# Mutations in an antibody Fv designed against prefoldin subunit alpha

The target was prefoldin subunit alpha from *Parvarchaeum acidophilus*.

Target sequence: MEIDEEKLSNQLMEIEYIRRELENYVNALNSLQATQDNIARALDGLSGLKSNNDILIPYAQDIFIKGMIKEVDTALVGIGSGIFKSFSFKELKDKLEKDFSEVSENINSIASTIQSLQERGAKLEEEANKLYESYQSSLR

Starting Fv, numbered sequentially along each chain: VH: EVQLVQSGRGLVRPGGSLRLSCAASGFTFGLYSMSWVRQGPGMGLEWVSTISKSGDKTYYVDSVKGRFTISRDNSKDTLFLHMTSLRAEDTAVYYCAKNRSVFGIINTLDSWGQGTLVTVSS VL: DIVMTQSPSTLSASVGDRVTITCRASQSILFAVAWYQQKPGKAPKLLMYKASTLHTGVPSRFSGSGSGTEFTLTISSLQTDDFATYYCQKALGYPITFGPGTKVEIK

Modelled complex:
Amino acid sequence: MEIDEEKLSNQLMEIEYIRRELENYVNALNSLQATQDNIARALDGLSGLKSNNDILIPYAQDIFIKGMIKEVDTALVGIGSGIFKSFSFKELKDKLEKDFSEVSENINSIASTIQSLQERGAKLEEEANKLYESYQSSLR
Amino acid sequence: EVQLVQSGRGLVRPGGSLRLSCAASGFTFGLYSMSWVRQGPGMGLEWVSTISKSGDKTYYVDSVKGRFTISRDNSKDTLFLHMTSLRAEDTAVYYCAKNRSVFGIINTLDSWGQGTLVTVSS
Amino acid sequence: DIVMTQSPSTLSASVGDRVTITCRASQSILFAVAWYQQKPGKAPKLLMYKASTLHTGVPSRFSGSGSGTEFTLTISSLQTDDFATYYCQKALGYPITFGPGTKVEIK
């Protein structure tokens, strides 16, 4: 009885650990999917940028002024630590496509880990159910 | 924010049928098991049914076996309870609830819908 | 099936009182008890699980203890928001069963 109770309790605690890990990886997956969508929107938007298009420039909270895109050759791109680099639109497109591919690889890796944790948790659930039935019988 | 929004109330004659729905948002619906819990007028809480995250396992309180069917559509984040052969004693407020646990051995209901009144009377 | 019982069925108390509600399982359920609060016309809310773990957002005046067959929920200093019905629940396995409830009323 005491050994079966301890084993069941340990399995329930491991199931709780797997639950927390699954939630963490699912949250990470959702965040990466949002990042991938933003990259796809940026790639799509590059083809729509034209000289002399009207734009709204944020001036202050809830205040915009009208502006115009003067040139569509280069963009300033943050590269970390507050540093910006000038990219041609071709270089920017190439960078965004690479970033999209890298995020897609990370998404696939995390999805595989989620599947593995789900399989491991399901196996433990089955084992814990069997121990629970044995535990109930031993208390009679 | 986790939200469970249930279908409106139902009035049914004995022997009738009714389908309840529960729309989920604010969490990854397909990760969690889901339950229905009912409460008769002036009564305590009674568990009715639970469905696993994939829908491959279902569990029922003995009094509703063969009459009620729990189901889910993970593509639409929706939980259902199909009730048939309704009896007067099935009159209750029906709550949908999210299990906190991903797996079915521990069943703790950490989010609840607003409830749907089902009245079975002649 | 494992039967859950609660005592008392009704409790009259004043703001600031220490309140204790007891839940008993007919067989051991280890630490697998949850507690819910329900106000009239509202859905239940999870307060505690695993006997003593406070659910997110629940005030620290709520505490829980017990294992095996006997469990308690304690409100250290009752507030006006705490007048409600409290249910314990067997969380281990199926069927899921609830205690009959304890109504906490204004004295």

Every statement about binding came from a score computed on a predicted structure, and nothing was measured.

## Step 1: heavy-chain Y32S, K53P, S54G and K57R

With heavy-chain Y32S, K53P, S54G and K57R, the Fv was predicted to bind worse than the starting design, which remained the incumbent. In CDR-H1, Y32 had lain against target E23 and hydrogen-bonded to it, while K53 in CDR-H2 had packed against target Q118. Neither serine nor proline kept a steady contact, and positions 54 and 57 had none before or after. The shorter reach at 32 and 53 was a plausible cause, although proline and glycine could also have reshaped CDR-H2.

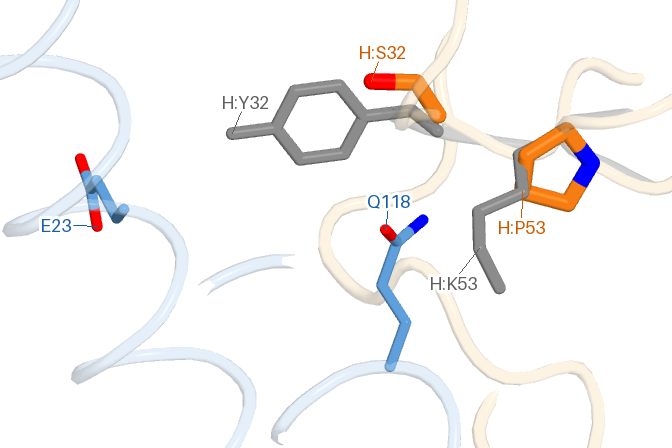
Heavy-chain Y32S and K53P with target E23 and Q118, showing old side chains in gray, new ones in orange and target residues in blue. These views use one predicted model apiece and draw its polar contacts as dashes; the text goes by what most predictions agree on, which may be fewer bonds.

## Step 2: light-chain F31P and K90Y

Light-chain F31P and K90Y produced a far poorer predicted binder and were discarded. In the incumbent, F31 in CDR-L1 covered target S9 and L12, and K90 in CDR-L3 only grazed target Y132. The variant could not be placed reliably on the target, so its contacts were unknown. Proline may have cost both aromatic packing and loop shape, but its effect was not separable from that of the tyrosine.

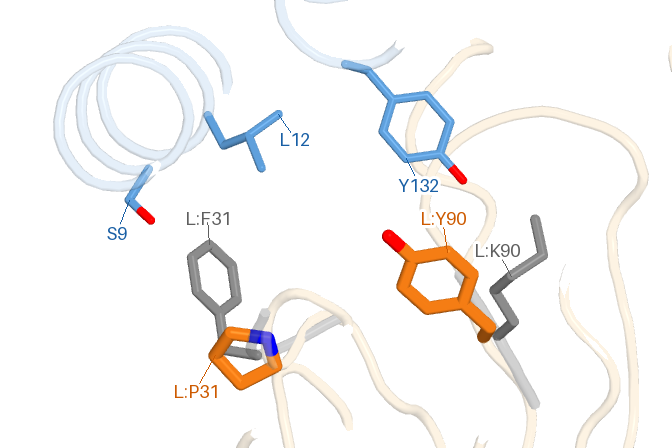
Light-chain F31P and K90Y, overlaid on the incumbent's pose, with target S9, L12 and Y132.

## Step 3: heavy-chain L31A and G104R, light-chain L30I and K90H

The combination of heavy-chain L31A and G104R with light-chain L30I and K90H was inferior by the score, and the incumbent stood. Heavy-chain R104 in CDR-H3 kept the backbone hydrogen bond to target E125 and added packing and a salt bridge there. Light-chain I30 reached target S9 as well as E5 and L8, while H90 stayed marginal at target Y132.

CDR-H1, however, lost ground. Heavy-chain A31 and T28 no longer packed against target V26, and heavy-chain Y32 lost its hydrogen bond to target E23. These losses may have outweighed the new charge pair.

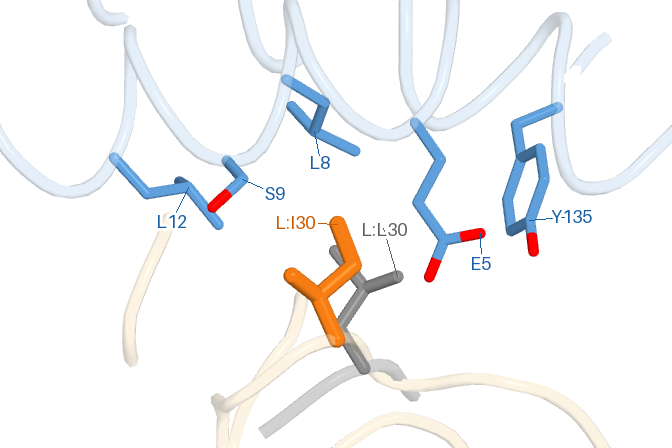
Light-chain L30I with target E5, L8, S9, L12 and Y135.

## Step 4: heavy-chain L31I and F103Q

Heavy-chain L31I and F103Q were expected to hurt severely and were not kept. L31 had rested on target V26, and F103 in CDR-H3 had sat among target I15, I18, L22, G121, A122 and E125, spanning two helical stretches. No dependable pose emerged for the variant. Polar glutamine was probably a poor substitute for an aromatic ring in this mostly nonpolar site, though L31I may have contributed too.

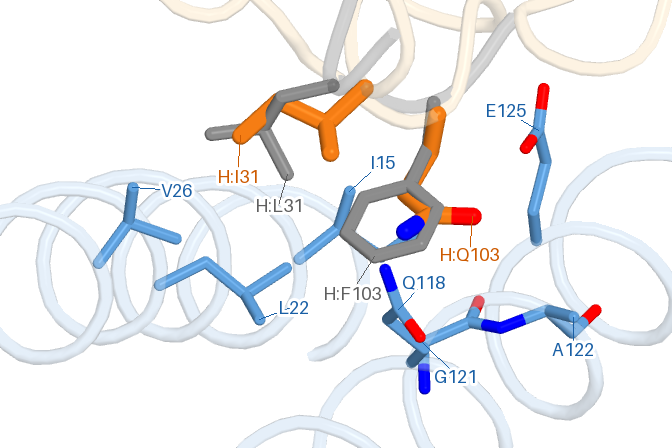
Heavy-chain F103Q and L31I with target I15, L22, V26, Q118, G121, A122 and E125.

## Step 5: light-chain F31W and L92N

Light-chain F31W and L92N were predicted to be harmful, leaving the incumbent in place. W31 kept the contact with target L12, reached M13 and exchanged packing at S9 for a hydrogen bond. In CDR-L3, N92 stayed against target Y132 and gained a backbone hydrogen bond to it, but lacked the leucine's contact with target L12. Heavy-chain I105 gained a backbone hydrogen bond to target E125, while heavy-chain T28 lost its packing against target V26. The added bonds apparently did not compensate for the altered packing.

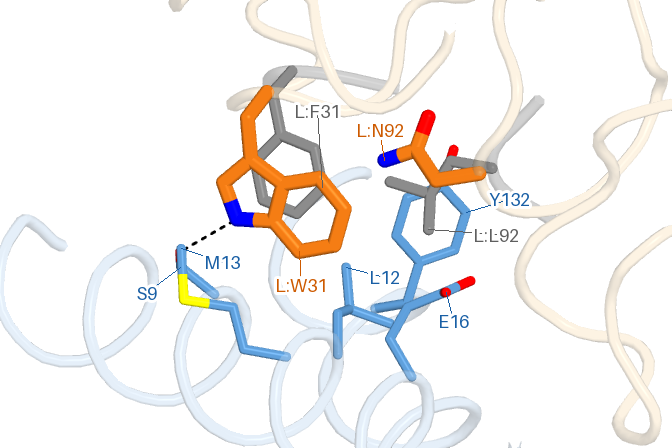
Light-chain F31W and L92N with target S9, L12, M13, E16 and Y132.

## Step 6: heavy-chain T28S, V102A and G104R, light-chain L92V

A variant carrying heavy-chain T28S, V102A and G104R and light-chain L92V was a poorer predicted binder and was set aside. Three side chains became smaller, and each gave up packing. Heavy-chain S28 only brushed target V26 and N30, heavy-chain A102 lost target R19, and light-chain V92 kept target Y132 but lost L12.

Neighbouring CDR-H3 residues took up packing against target R19, and heavy-chain R104 again formed its salt bridge to target E125. As in step 3, that bridge was not enough to carry the set.

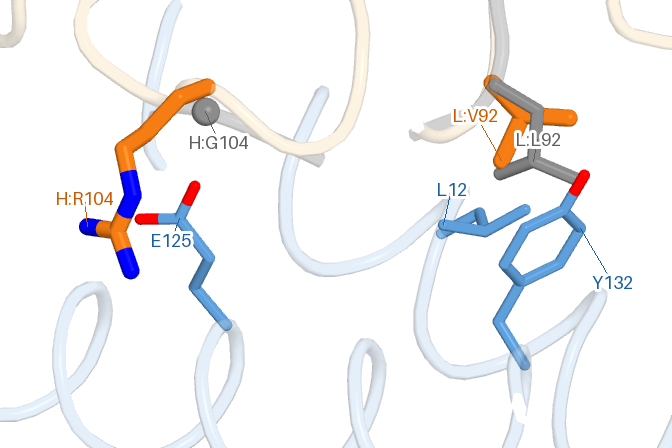
Light-chain L92V and heavy-chain G104R with target L12, E125 and Y132.

## Step 7: heavy-chain T28G and L31I

Pairing heavy-chain T28G with L31I gave a design far inferior by the score, so the incumbent was retained. Both original residues had packed against target V26, and the variant's placement was too uncertain to interpret. Glycine may have loosened CDR-H1, or isoleucine, which branches close to the backbone, may have fitted badly. L31I had now appeared in two large predicted losses, though neither isolated it.

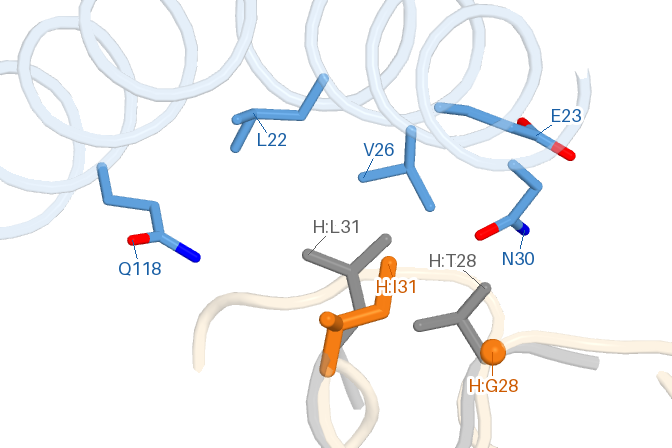
Heavy-chain L31I and T28G with target L22, E23, V26, N30 and Q118.

## Step 8: heavy-chain R100S, light-chain F31D, A32E and L92I

With heavy-chain R100S and light-chain F31D, A32E and L92I, the Fv was predicted to bind better and became the incumbent. Heavy-chain R100 had formed a salt bridge with target E16 but also lay close to the positively charged R19. Serine barely reached R19, and relief of that repulsion may have been worth more than the bridge.

Light-chain D31 gave up the phenylalanine's packing against target S9 and L12, and light-chain E32 made only a glancing contact with L12. Light-chain I92 held target Y132 and added a backbone hydrogen bond to it. The unchanged light-chain Q27 and S28 also gained hydrogen bonds to target Q136, so either chain could have supplied the benefit.

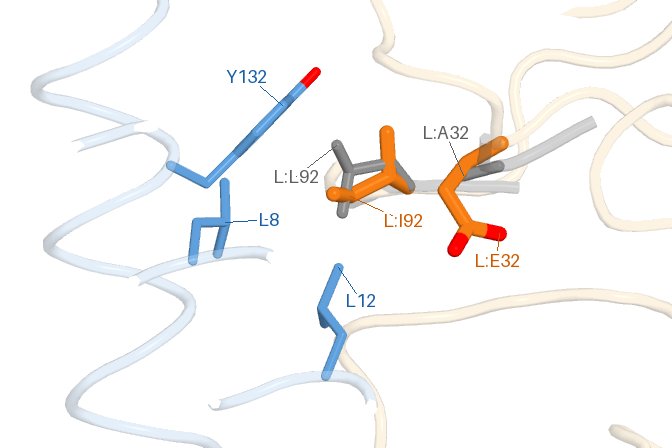
Light-chain L92I and A32E with target L8, L12 and Y132.

## Step 9: heavy-chain Y32N and F103N

Heavy-chain Y32N and F103N were expected to hurt relative to the new incumbent and were dropped. N32 lost both the packing and the hydrogen bond at target E23. N103 touched only target E125, leaving the surface of I15, I18, L22, G121 and A122 that the ring had covered. Together with step 4, this suggested that an amide could not replace the phenylalanine, although a second mutation accompanied it each time.

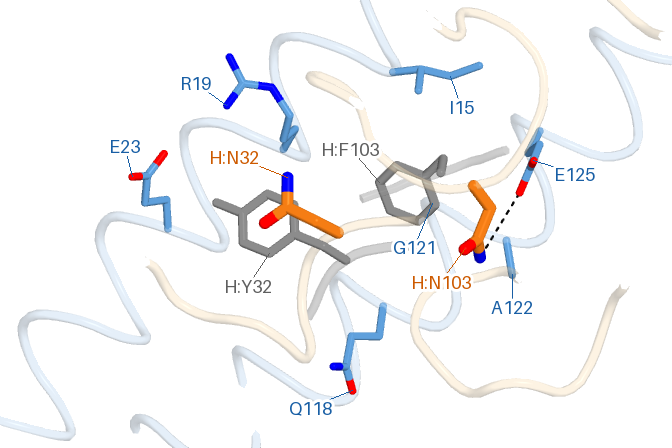
Heavy-chain F103N and Y32N with target I15, R19, E23, Q118, G121, A122 and E125.

## Step 10: heavy-chain N99H and V102E

Heavy-chain N99H and V102E were predicted to be helpful, and both were carried forward. V102 had packed against target R19, whereas glutamate hydrogen-bonded to target Q118, whose amide offered a suitable donor. Position 99 had no steady contact in either form, so any effect there was presumably indirect.

Light-chain Y49, a framework residue, gained hydrogen bonds to target E16, R19 and R20. Meanwhile, heavy-chain Y32 lost its bond to target E23, and heavy-chain I106 its packing against target L12. The pattern suggested that the Fv had shifted to engage this charged stretch of helix.

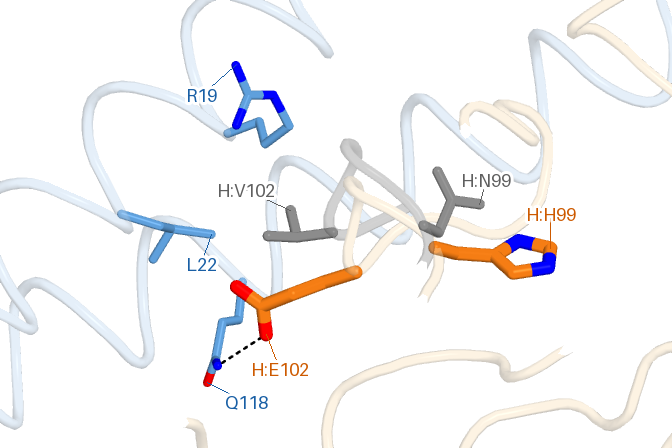
Heavy-chain V102E and N99H with target R19, L22 and Q118.

## Step 11: heavy-chain S101K, E102R and I106K, light-chain G93L

After heavy-chain S101K, E102R and I106K and light-chain G93L, the design was predicted to bind far worse and was rejected. In the incumbent, heavy-chain S101 packed against target R19 and E102 bonded to target Q118. Heavy-chain I106 and light-chain G93 lightly touched target L12 and Y132, respectively. The variant had no trustworthy pose. Three new positive charges in a loop facing target R19 and the nonpolar L12 were a likely liability, and the leucine may have crowded CDR-L3.

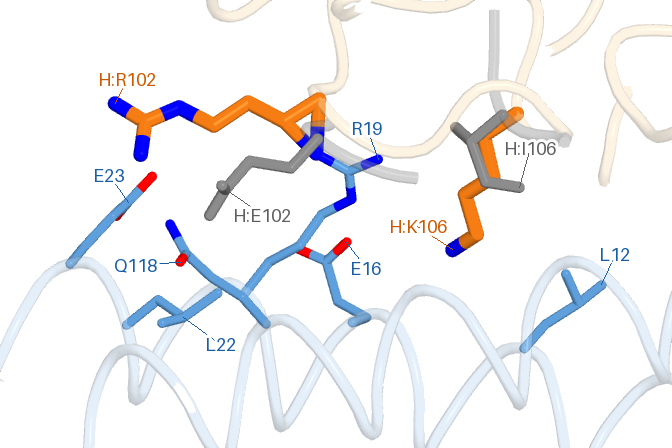
Heavy-chain E102R and I106K with target L12, E16, R19, L22, E23 and Q118.

## Step 12: heavy-chain S100Y, light-chain K90F

Heavy-chain S100Y with light-chain K90F was inferior by the score and did not replace the incumbent. Y100 did more than the serine had, hydrogen-bonding to target E16 and packing against R19, while F90 remained at the fringe of target Y132. However, light-chain Q27 and S28 lost hydrogen bonds to target Q136, and S28 lost its packing against target Y135. The local gain in CDR-H3 seemed to be offset in CDR-L1.

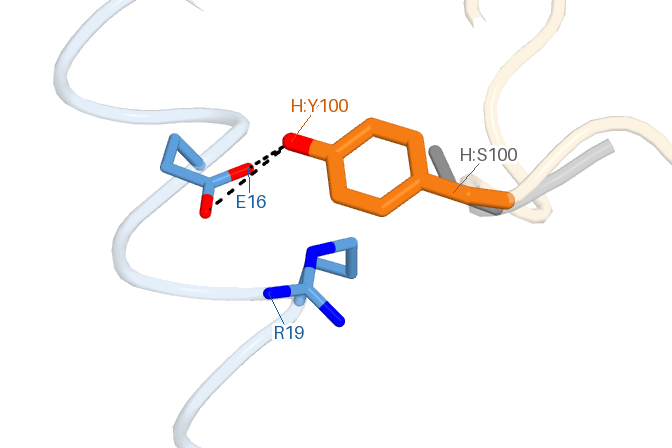
Heavy-chain S100Y with target E16 and R19.

## Step 13: heavy-chain S100I and E102I

Two isoleucine mutations, heavy-chain S100I and E102I, made a poorer predicted binder, and neither was adopted. I100 packed against target R19, but I102 could not make the glutamate's hydrogen bond and merely skimmed target L22 and Q118. Light-chain Y49 also lost its bond to target E16. Added hydrophobic bulk appeared to be a poor exchange for these polar contacts.

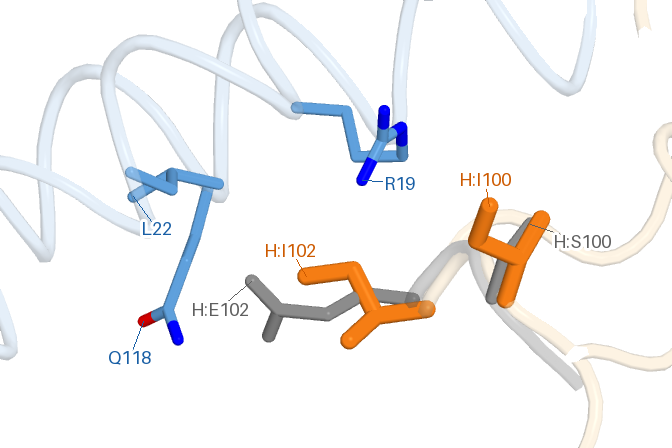
Heavy-chain E102I and S100I with target R19, L22 and Q118.

## Step 14: light-chain Q27L and E32V

Light-chain Q27L and E32V were predicted to be harmless but brought no clear gain, so the incumbent stayed. L27 replaced a hydrogen bond to target Q136 with packing against R140, and V32 was as peripheral to target L12 as the glutamate had been. Light-chain S28 lost its bond to target Q136, and light-chain Y49 those to target E16 and R19. Renewed packing of heavy-chain L31 and I106 against target V26 and L12, respectively, may have balanced these losses.

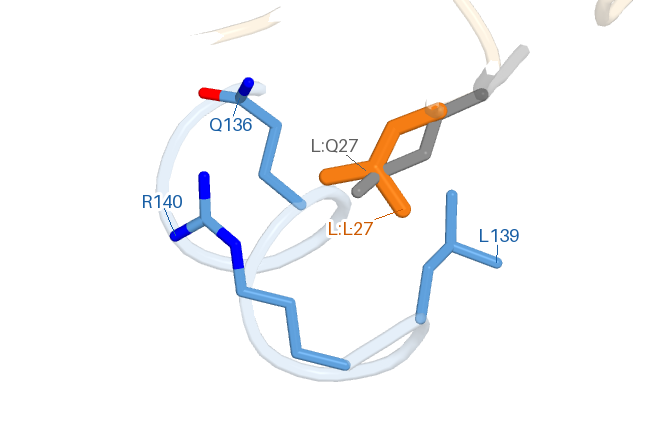
Light-chain Q27L with target Q136, L139 and R140.

## Step 15: heavy-chain L31Y, light-chain I96L

Heavy-chain L31Y and light-chain I96L yielded a better predicted binder, and both were kept. In the incumbent, heavy-chain L31 only grazed target Q118. The longer, aromatic tyrosine packed against target V26 and I114, joining nonpolar residues from two helical stretches. Light-chain position 96 had no steady contact before or after, which made the tyrosine the likelier contributor without proving it.

Heavy-chain I105 and I106 also gained packing against target Y132 and I15, respectively. Light-chain I92 lost packing at target L12 and its backbone hydrogen bond to Y132.

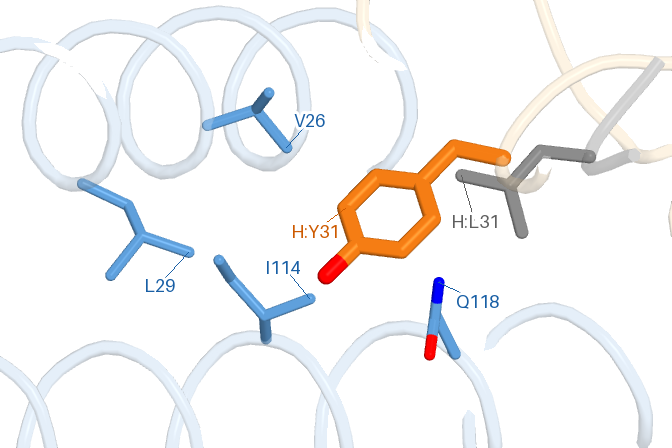
Heavy-chain L31Y with target V26, L29, I114 and Q118.

## The final design

The design from step 15 was the best overall. It had a confidently modelled interface and was predicted to bind far better than the start. It carried heavy-chain L31Y, N99H, R100S and V102E, and light-chain F31D, A32E, L92I and I96L.

Final sequence: VH: EVQLVQSGRGLVRPGGSLRLSCAASGFTFGYYSMSWVRQGPGMGLEWVSTISKSGDKTYYVDSVKGRFTISRDNSKDTLFLHMTSLRAEDTAVYYCAKHSSEFGIINTLDSWGQGTLVTVSS VL: DIVMTQSPSTLSASVGDRVTITCRASQSILDEVAWYQQKPGKAPKLLMYKASTLHTGVPSRFSGSGSGTEFTLTISSLQTDDFATYYCQKAIGYPLTFGPGTKVEIK

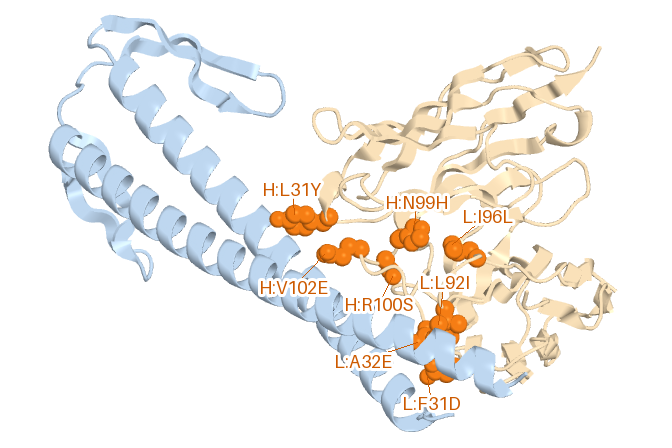
The final complex, with the target in pale blue, the binder in pale orange and side chains that differ from the start as orange spheres.

## What the predictions favored

The predictions favored a hydrophobic CDR-H3 core laid across the target's helices. Aromatic heavy-chain F103 covered target I15, I18, L22, G121 and E125, and aliphatic heavy-chain I105 and I106 extended the packing over target L12, I15, A128, N129 and Y132. Heavy-chain G104 needed no side chain to bond to target E125. In CDR-H1, tyrosine at 31 suited target V26 and I114.

Around this core, polar residues were preferred: a small serine at heavy-chain 100 and 101 beside target R19, glutamate at heavy-chain 102 for target Q118, and light-chain Y49 for target E16, R19 and R20. Light-chain S28 bonded to target Y135 and Q136, while aliphatic light-chain L30 and I92 covered target E5, L8, Y135 and Y132.

Because mutations always came in groups, the warnings were inferences. The predictions argued against amides at heavy-chain 103, added positive charge in CDR-H3, bulky residues at heavy-chain 100, isoleucine at heavy-chain 31 and shortened CDR-H1 side chains. Every set that replaced light-chain K90 also scored worse, which its own slight contact did not explain. A new salt bridge or hydrogen bond was not reliably favored when packing elsewhere was lost.